# Designing a minibinder against UDP-2,3-diacylglucosamine hydrolase, one variant at a time

Target, UDP-2,3-diacylglucosamine hydrolase from Betaproteobacteria (possibly one domain of it): MTPAVPRFEELAAPADWRAVDFISDLHLQAEEPATFEAWRRYMERTRADALFILGDLFEVWVGDDCLDDAGGFEARCCEVLRATARRMPVHYLHGNRDFLAGERFLAHCGLRGLHEPTVLAFGPGARQRFVLSHGDLLCLDDVAYQRFRAEARGAAWQARFLAQPLAVRREQARAIRLQSEAKRQQQQAGPGTGGPGATGLDGTTDYDRLDLDTDATRAWLAAARAGTLIHGHTHRPAEHALGPIDGAEPSAPGRRVVLSDWDAAASPPRAEVLRLALRESSAPALERRPAALS

Starting minibinder, 78 residues: MKKTQKEKEEEVKKELLKMFREITKYAYTDKEKAKEIYEEAKKLVLESGFENPEEPLNIVESFYEFLFGILLYYILFY

A model of the two together, with the target as the first chain:
Amino acid sequence: MTPAVPRFEELAAPADWRAVDFISDLHLQAEEPATFEAWRRYMERTRADALFILGDLFEVWVGDDCLDDAGGFEARCCEVLRATARRMPVHYLHGNRDFLAGERFLAHCGLRGLHEPTVLAFGPGARQRFVLSHGDLLCLDDVAYQRFRAEARGAAWQARFLAQPLAVRREQARAIRLQSEAKRQQQQAGPGTGGPGATGLDGTTDYDRLDLDTDATRAWLAAARAGTLIHGHTHRPAEHALGPIDGAEPSAPGRRVVLSDWDAAASPPRAEVLRLALRESSAPALERRPAALS
Amino acid sequence: MKKTQKEKEEEVKKELLKMFREITKYAYTDKEKAKEIYEEAKKLVLESGFENPEEPLNIVESFYEFLFGILLYYILFY
């Protein structure tokens, strides 16, 4: 059964925006300095008119009081964000790893909190419509995760979690990082080995095959009158055709465009930006760009 | 020369944090070992003469609850 479509907010792009950038799933952590450097250089160099960070900027965020340590990794990331935010609007929505990045974080970095989901109206007459989300909301086959997400995004859960001392929360974050490392090692065994994909603690969920629910995605696009969903989360960059979307403006085949994750230490390195830009004689175009070329 | 009550309590809290690190090490791979260490951490609190043992005991219990609640639902590689 498809859940009800959530409430959208609209963001009409200013008329002087000619290009905007989307990134997500950088999973920034002190233990991965190559990815931090690739991101820092991109943030310093980008000539986009606005930046949209669609969640999981951080591998894990355990609370804004981490910023009490002005020399810490999180504070270093915020200095990069602040510098870019002085040059252009930087919009940020949460992923499943960094949903505890709160109002102190946003204010400190000068970021604009983005309602999830948001419809970006872009281009001449603001006629091209793009739904923006992290993507985890639409992974409907992961029923246990959806229940956890609903609870963890609630004020009561967050108040209880944040009541723990920061040092305690950092130990819990360490477990998440160890688990992520183990899964990354499984993935490095490679597709085509014939082995089963990663399974969850429940022993039955095949996370290598989880994706967004197609019918729910189409329902979101129809409700938003949009032809394109841009999202991250799955770490499987691609463009998926969805067929016609009733009510989309302008009328066009629906599509789902998945942002890449970042791992600058990988072979080959992954650090990719999706750019939406005006074209001289056609509709605005989406282009995947290596972060180094921005 | 003598440790104050507060200094003794801080030493136990440092030991608890080391035990939390051991729990996290086993949480994914050996849940029974993690539970054993968790029970030992509770026992340490109860035997250490805290002025208010309910506070550190609640910390131990909340740590374990959130750790396994988080791990059960955060086991995604994205």

The target is an enzyme of the pathway that makes lipid A in Gram-negative bacteria. The site is mostly helical. Target residues Phe148, Trp157, Phe161, Val168 and Ile176 give it a greasy, partly aromatic character, while Glu171, Arg160, Arg174 and Lys183 add charge. Loops carrying Asn96, Arg97, Asp142, His233 and His235 line the edge.

The binder meets this surface with its helix 1, its helix 3 and the short C-terminal tail after helix 3. Helix 1 lays Leu17, Phe20, Arg21, Thr24 and Tyr28 along the target. Helix 3 brings Phe63, Phe66, Leu67 and Ile70, and the tail adds Leu76, Phe77 and Tyr78.

Every structure and every outcome below comes from computation; nothing here was measured at the bench. Each variant is compared with the template, meaning the best design so far, which at first is the starting design.

## 1. F66H and L76I

Problem: Binder Phe66, on helix 3, sits among target Trp157, Arg160, Phe161 and Gln164. Leu76, in the tail, rests against target Tyr145 and Tyr207. Can histidine replace the first while isoleucine replaces the second?

Solution: The variant underperforms in silico by a wide margin, so the template stays. The model does not place the binder reliably, and the new contacts can't be read. One plausible reason is that histidine is smaller and more polar than phenylalanine, a poor trade beside Trp157 and Phe161. The two substitutions were not separated.

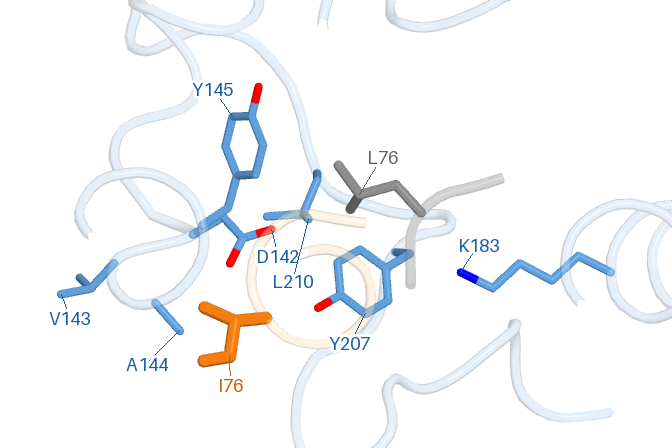
Close-up of L76I, with the variant laid onto the earlier design's pose: old side chain gray, new one orange, and target residues including Asp142, Tyr145, Lys183 and Tyr207 in blue. Only one of the repeated predictions is pictured each time, with dashes for its possible hydrogen bonds; the text follows the consensus of the predictions, so the two can differ.

## 2. I59V, Y74F and L76M

Problem: On helix 3, binder Ile59 touches target Pro165 and Tyr74 touches target Ile176. Leu76 again covers target Tyr145 and Tyr207. What happens if Ile59 is trimmed to valine, Tyr74 loses its hydroxyl and Leu76 becomes methionine?

Solution: Computed binding goes down, and the template is kept. Val59 holds on to Pro165, and Phe74 even adds Ala175 and Gln179 to Ile176. Met76 leaves both tyrosines for Asp142. These contacts do not settle which change does the harm.

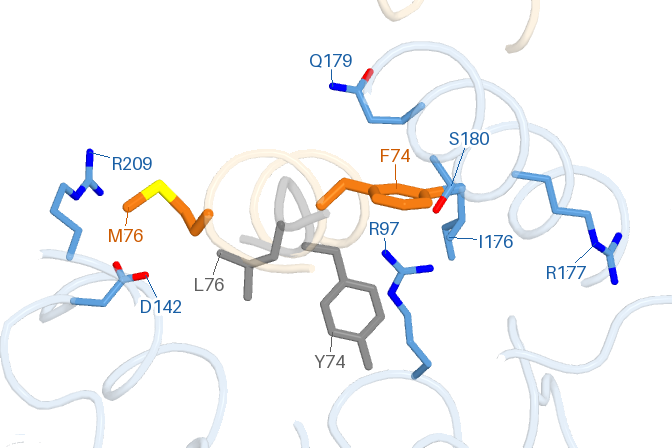
Close-up of Y74F and L76M, with target residues including Arg97, Asp142, Ile176 and Gln179.

## 3. R21H, G69F and L76K

Problem: Binder Arg21, on helix 1, forms a salt bridge with target Glu171 but has target Arg174, a like charge, close by. Gly69, on helix 3, has only slight contact with target Phe148. Leu76 lies on target Tyr145 and Tyr207. Would histidine, phenylalanine and lysine serve better at these three places?

Solution: This variant outperforms the template in silico and replaces it. His21 hydrogen-bonds to both Glu171 and Arg174. Phe69 now lies against Phe148, Glu151 and Trp157, while Lys76 makes only light contact with Asp142 and Tyr207. Nearby, binder Phe77 gains Tyr145 and His233, and Ile75 loses Tyr207. A likely contributor is the aromatic ring at 69, which gives Phe148 and Trp157 a greasy partner where glycine had no side chain to offer. The three changes still share the credit.

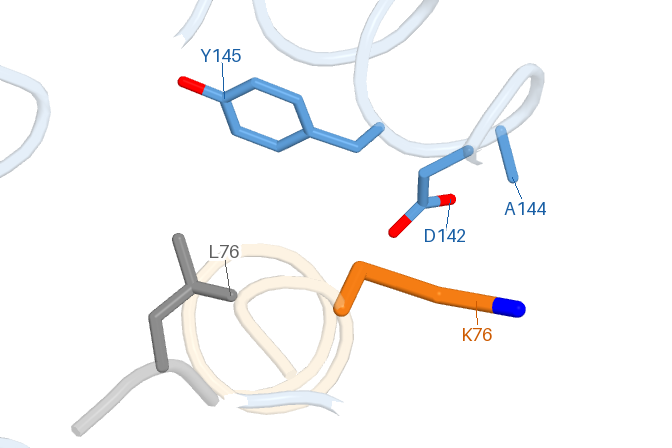
Close-up of L76K, with the old binder laid onto the new pose, and target residues Asp142, Ala144 and Tyr145.

## 4. S62N and F66A

Problem: Binder Ser62, on helix 3, only grazes target Gln164 and Gln172. Phe66 remains wedged among Trp157, Arg160, Phe161 and Gln164. How does the interface cope with asparagine at 62 and a bare alanine at 66?

Solution: The modelled interaction gets much weaker, and the template is unchanged. Asn62 touches the target as lightly as serine did. Ala66 keeps only faint contact with Phe161, Gln164 and Gln172, and binder Phe77 loses His233. Alanine is probably too small to fill the space phenylalanine occupied, though the pair was tested together.

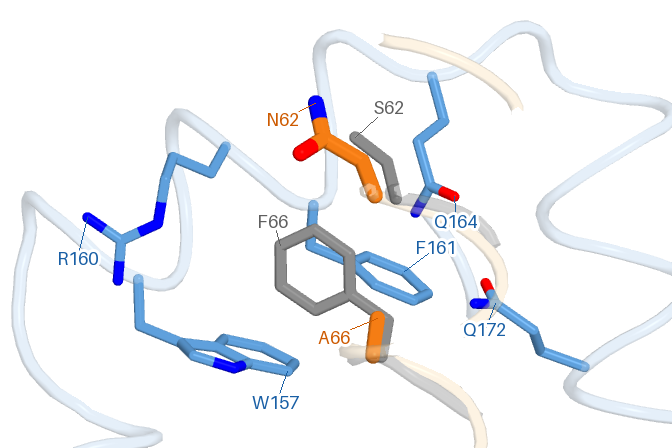
Close-up of F66A and S62N, with target residues Trp157, Arg160, Phe161, Gln164 and Gln172.

## 5. L67F and F77Y

Problem: Binder Leu67, on helix 3, covers target Gln172, and Phe77, in the tail, sits against target Tyr145 and His233. Is there room for a larger ring at 67 and a hydroxyl at 77?

Solution: The variant falls far below the template, which carries on. Phe67 swaps Gln172 for Ala175, and Tyr77 gives up both old partners for Asp142 and Ala144. The bulkier residue at 67 may disturb the fit, but this pair alone cannot show which substitution matters more.

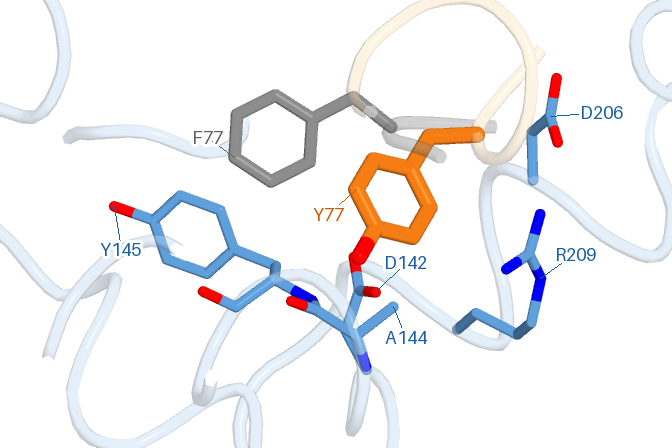
Close-up of F77Y, with the old binder laid onto the new pose, and target residues including Asp142, Ala144, Tyr145 and Arg209.

## 6. F66W

Problem: Binder Phe66 still contacts Trp157, Arg160, Phe161 and Gln164. If an aromatic side chain suits this pocket, does a larger one suit it better?

Solution: It does not, according to the model: computed binding drops sharply, and Phe66 stays in the template. Trp66 keeps Trp157 and Phe161 and adds Gln172, but loses Arg160 and Gln164. The neighbors shift as well. Leu67 loses Gln172, Phe69 loses Glu151, and Ile70 trades Phe161 for Gln172, while Ile75 gains Leu201. Tryptophan is likely too bulky here, and because this substitution was made alone, the drop belongs to it.

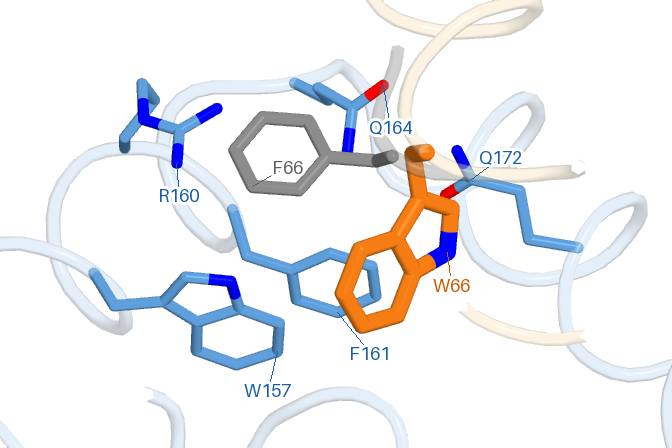
Close-up of F66W, with target residues Trp157, Arg160, Phe161, Gln164 and Gln172.

## 7. H21N and F77Y

Problem: Binder His21 hydrogen-bonds to target Glu171 and Arg174, and Phe77 touches target Tyr145 and His233. Can asparagine do the polar work at 21 while tyrosine takes position 77?

Solution: The variant comes out level with the template, so nothing is carried forward. Asn21 retains both hydrogen bonds but loses its close packing with Arg174. Tyr77 keeps Tyr145 and His233, adds Asp142, and its backbone bonds to Lys183. Asparagine is polar like histidine, which may be why the swap is tolerated. Tyrosine at 77 is evidently not ruinous in every setting, which casts more suspicion on L67F in the earlier pair.

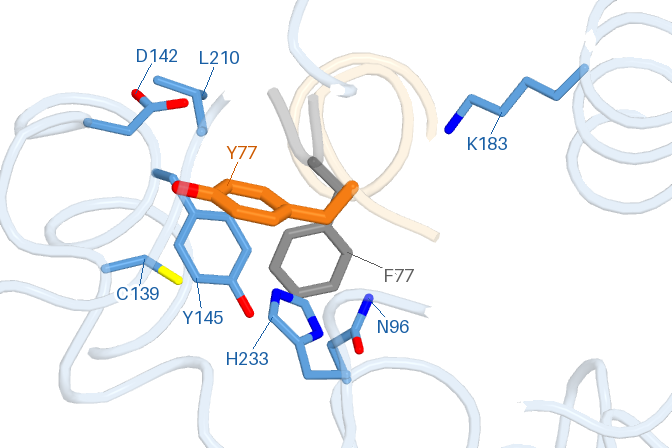
Close-up of F77Y, with target residues including Asp142, Tyr145, Lys183 and His233.

## 8. F63L and Y74K

Problem: Binder Phe63, on helix 3, lies against target Val168 and Gln172, and its backbone hydrogen-bonds to Gln172. Tyr74 contacts target Arg97 and Ile176. What if the first loses its ring and the second becomes a positive charge?

Solution: The modelled interaction gets far weaker, and the template holds. The binder is no longer placed with any certainty, so there are no new contacts to trust. Lysine would bring positive charge towards Arg97, which may contribute, but F63L could be equally to blame.

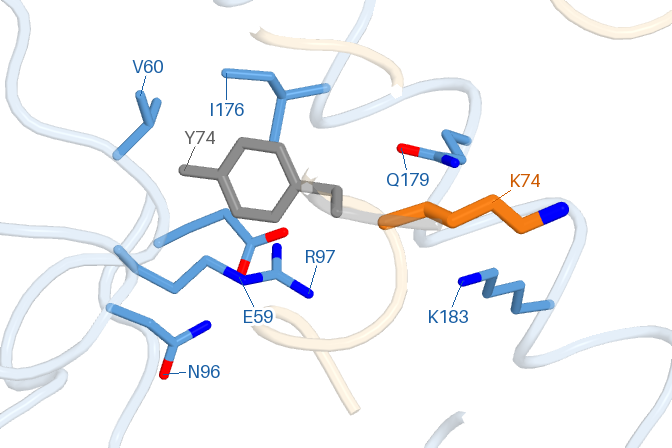
Close-up of Y74K, with the variant laid onto the earlier design's pose, and target residues including Asn96, Arg97, Ile176 and Lys183.

## 9. S62V, L67I and Y74Q

Problem: Binder Ser62 still only grazes Gln164 and Gln172, Leu67 covers Gln172, and Tyr74 rests on Arg97 and Ile176. Could valine, isoleucine and glutamine improve on them?

Solution: In silico, the trio underperforms badly and is set aside. Val62 does gain Arg160, Phe161 and Gln164. Ile67, however, has no lasting contact, and Gln74 only skims Glu59, Arg97, Ile176 and Ser180. The whole pose moves, and His21 loses Arg174. Glutamine lacks tyrosine's aromatic ring, which may be part of the loss.

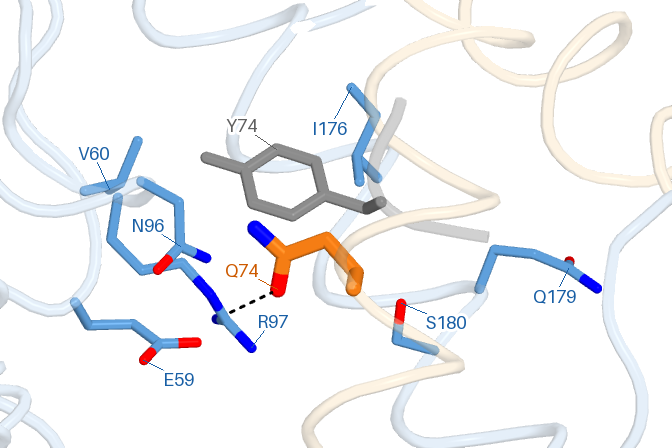
Close-up of Y74Q, with target residues including Glu59, Arg97, Ile176 and Ser180.

## 10. T24A and S62D

Problem: Binder Thr24, on helix 1, hydrogen-bonds to target Arg174 and touches Ala175. Ser62 has its usual faint contact with Gln164 and Gln172. Is the threonine's hydrogen bond needed, and does a negative charge help at 62?

Solution: Computed binding goes up, and both substitutions join the template. Ala24 keeps Ala175 without the hydrogen bond. Asp62 still touches lightly, but now reaches Arg160 too. Elsewhere Leu17 gains Val168, Phe20 gains Glu171 and Ile70 gains Trp157. The attraction between Asp62 and positive Arg160 is a reasonable explanation, although T24A was not tested apart from it.

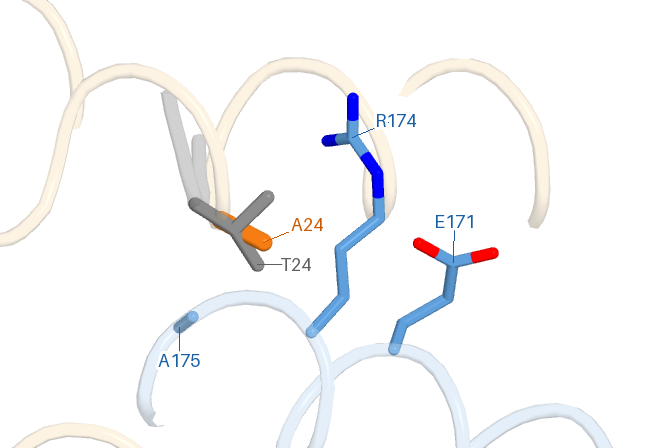
Close-up of T24A, with target residues Glu171, Arg174 and Ala175.

## 11. F63L and K76F

Problem: Binder Phe63 now contacts Val168, Glu171 and Gln172, with its backbone bonded to Gln172. Lys76 forms a salt bridge with target Asp202. Does leucine fare any better at 63 when phenylalanine sits at 76?

Solution: The variant lands far behind the template, which is retained. Once more the model cannot settle on a placement, so the new contacts are unknown. K76F removes a charge that had an acidic partner, a possible factor alongside the lost ring at 63.

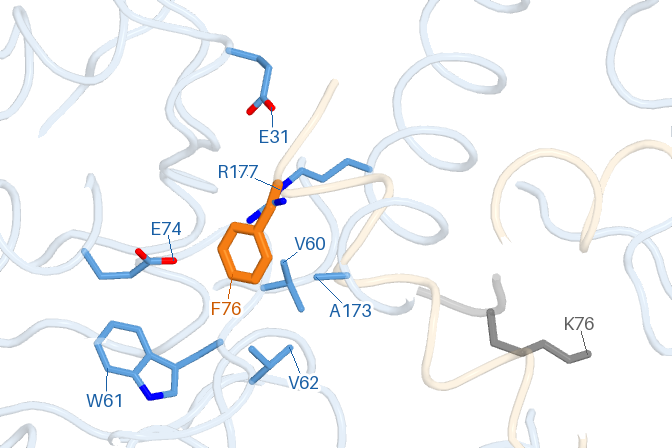
Close-up of K76F, with the variant laid onto the earlier design's pose, and target residues including Glu31, Trp61, Glu74 and Arg177.

## 12. F66Y, L67V and Y78M

Problem: Binder Phe66 and Leu67 keep their familiar partners, the first in the Trp157 and Phe161 pocket and the second on Gln172. Tyr78, in the tail, touches target Thr234 and His235, and its backbone bonds to Asn96 and Arg97. Can these positions take tyrosine, valine and methionine?

Solution: The modelled interaction gets weaker, and the template remains. Tyr66 keeps all of phenylalanine's contacts, and its side chain adds hydrogen bonds to the backbone of Trp157 and Phe161. Val67 only brushes Gln172 and Ala175. Met78 has slight contact with Arg209, His233 and His235, while Ile59 regains Pro165. The thinner contact from the smaller Val67 and the non-aromatic Met78 may outweigh what Tyr66 gains.

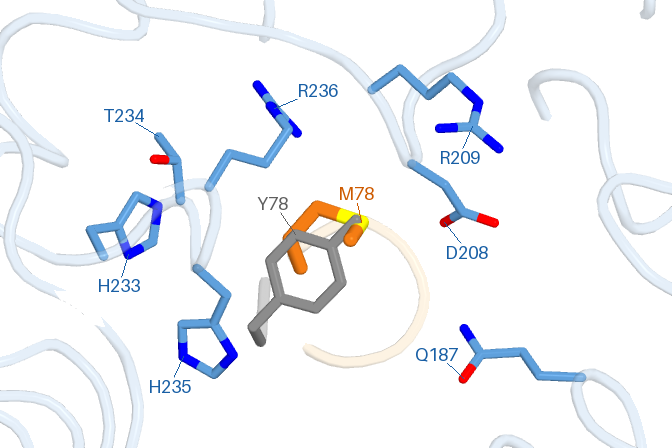
Close-up of Y78M, with target residues including Arg209, His233, Thr234 and His235.

## 13. I70L

Problem: Binder Ile70, on helix 3, lies against target Trp157, Phe161 and Ile176. Does it matter which of two equally sized greasy side chains sits here?

Solution: It does in the model, where leucine outperforms isoleucine and enters the template. Leu70 touches the same three residues. Phe77's backbone gains a bond to Lys183, while Tyr74 loses its side-chain bond to the backbone of Arg97 and Ile75 loses Gln179. The contacts do not explain the gain, but as a lone substitution it belongs to I70L.

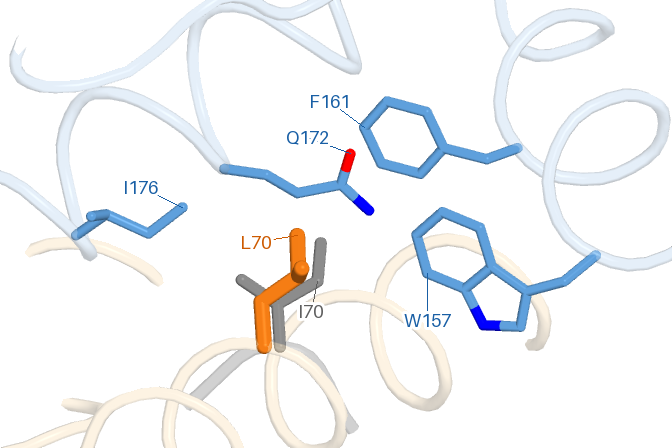
Close-up of I70L, with target residues Trp157, Phe161, Gln172 and Ile176.

## 14. F66I and L67Q

Problem: Binder Phe66 contacts Trp157, Arg160, Phe161 and Gln164, and Leu67 covers Gln172. Will a greasy but non-aromatic residue do at 66, with a polar one at 67?

Solution: Predicted binding falls steeply, and the template stands. Ile66 keeps Arg160, Phe161 and Gln164 but loses Trp157, and Gln67 still meets Gln172. Gains at Ile59, Leu70 and Tyr74 come with losses at Phe20, Tyr28 and Phe63. Losing the aromatic ring beside Trp157 probably hurts, though L67Q may share the blame.

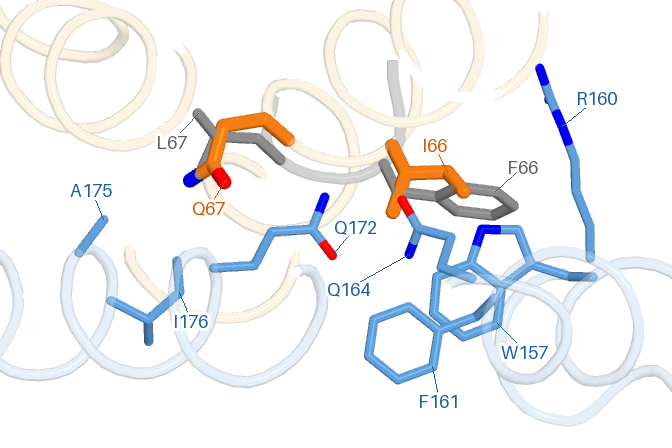
Close-up of F66I and L67Q, with target residues including Trp157, Phe161, Gln164 and Gln172.

## The best design

The best design is the template after I70L. It carries R21H, T24A, S62D, G69F, I70L and L76K, and is predicted to be far better than the start.

Final minibinder: MKKTQKEKEEEVKKELLKMFHEIAKYAYTDKEKAKEIYEEAKKLVLESGFENPEEPLNIVEDFYEFLFFLLLYYIKFY

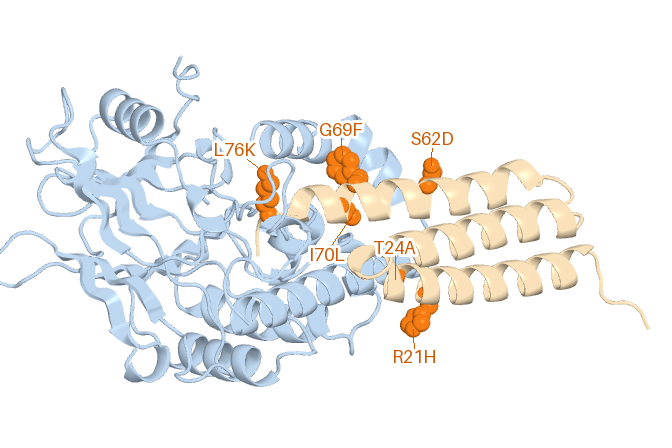
The whole final complex, target pale blue and binder pale orange, with the side chains that differ from the start shown as orange spheres.

## What this target wants from a binder

The predictions favor a greasy, largely aromatic helix 3. Position 66 is the most demanding: phenylalanine beats histidine, alanine, isoleucine, tryptophan and tyrosine, though only tryptophan was tried alone. It should fill the pocket around target Trp157, Arg160, Phe161 and Gln164 without overfilling it. Phenylalanine at 69 suits target Phe148 and Trp157, and leucine is preferred at 70.

Keep phenylalanine at 63, since both variants with leucine there lost their predicted placement, each time with a second change present. Leucine at 67 and tyrosine at 74 are also safest, as every replacement tried sat in a losing combination.

Charge should match the surface. Aspartate at 62 pairs with target Arg160 in the final model, and a polar histidine at 21 serves both Glu171 and Arg174, with asparagine a possible stand-in. At 24, a small alanine is enough. In the tail, keep an aromatic residue at 77 and tyrosine at 78. Lysine at 76 belongs to the best design, but its contacts vary from model to model, so its own value is uncertain.

What to avoid is shrinking or enlarging the side chain at 66, removing rings along helix 3, and placing positive charge near target Arg97, a caution that rests on a single paired variant.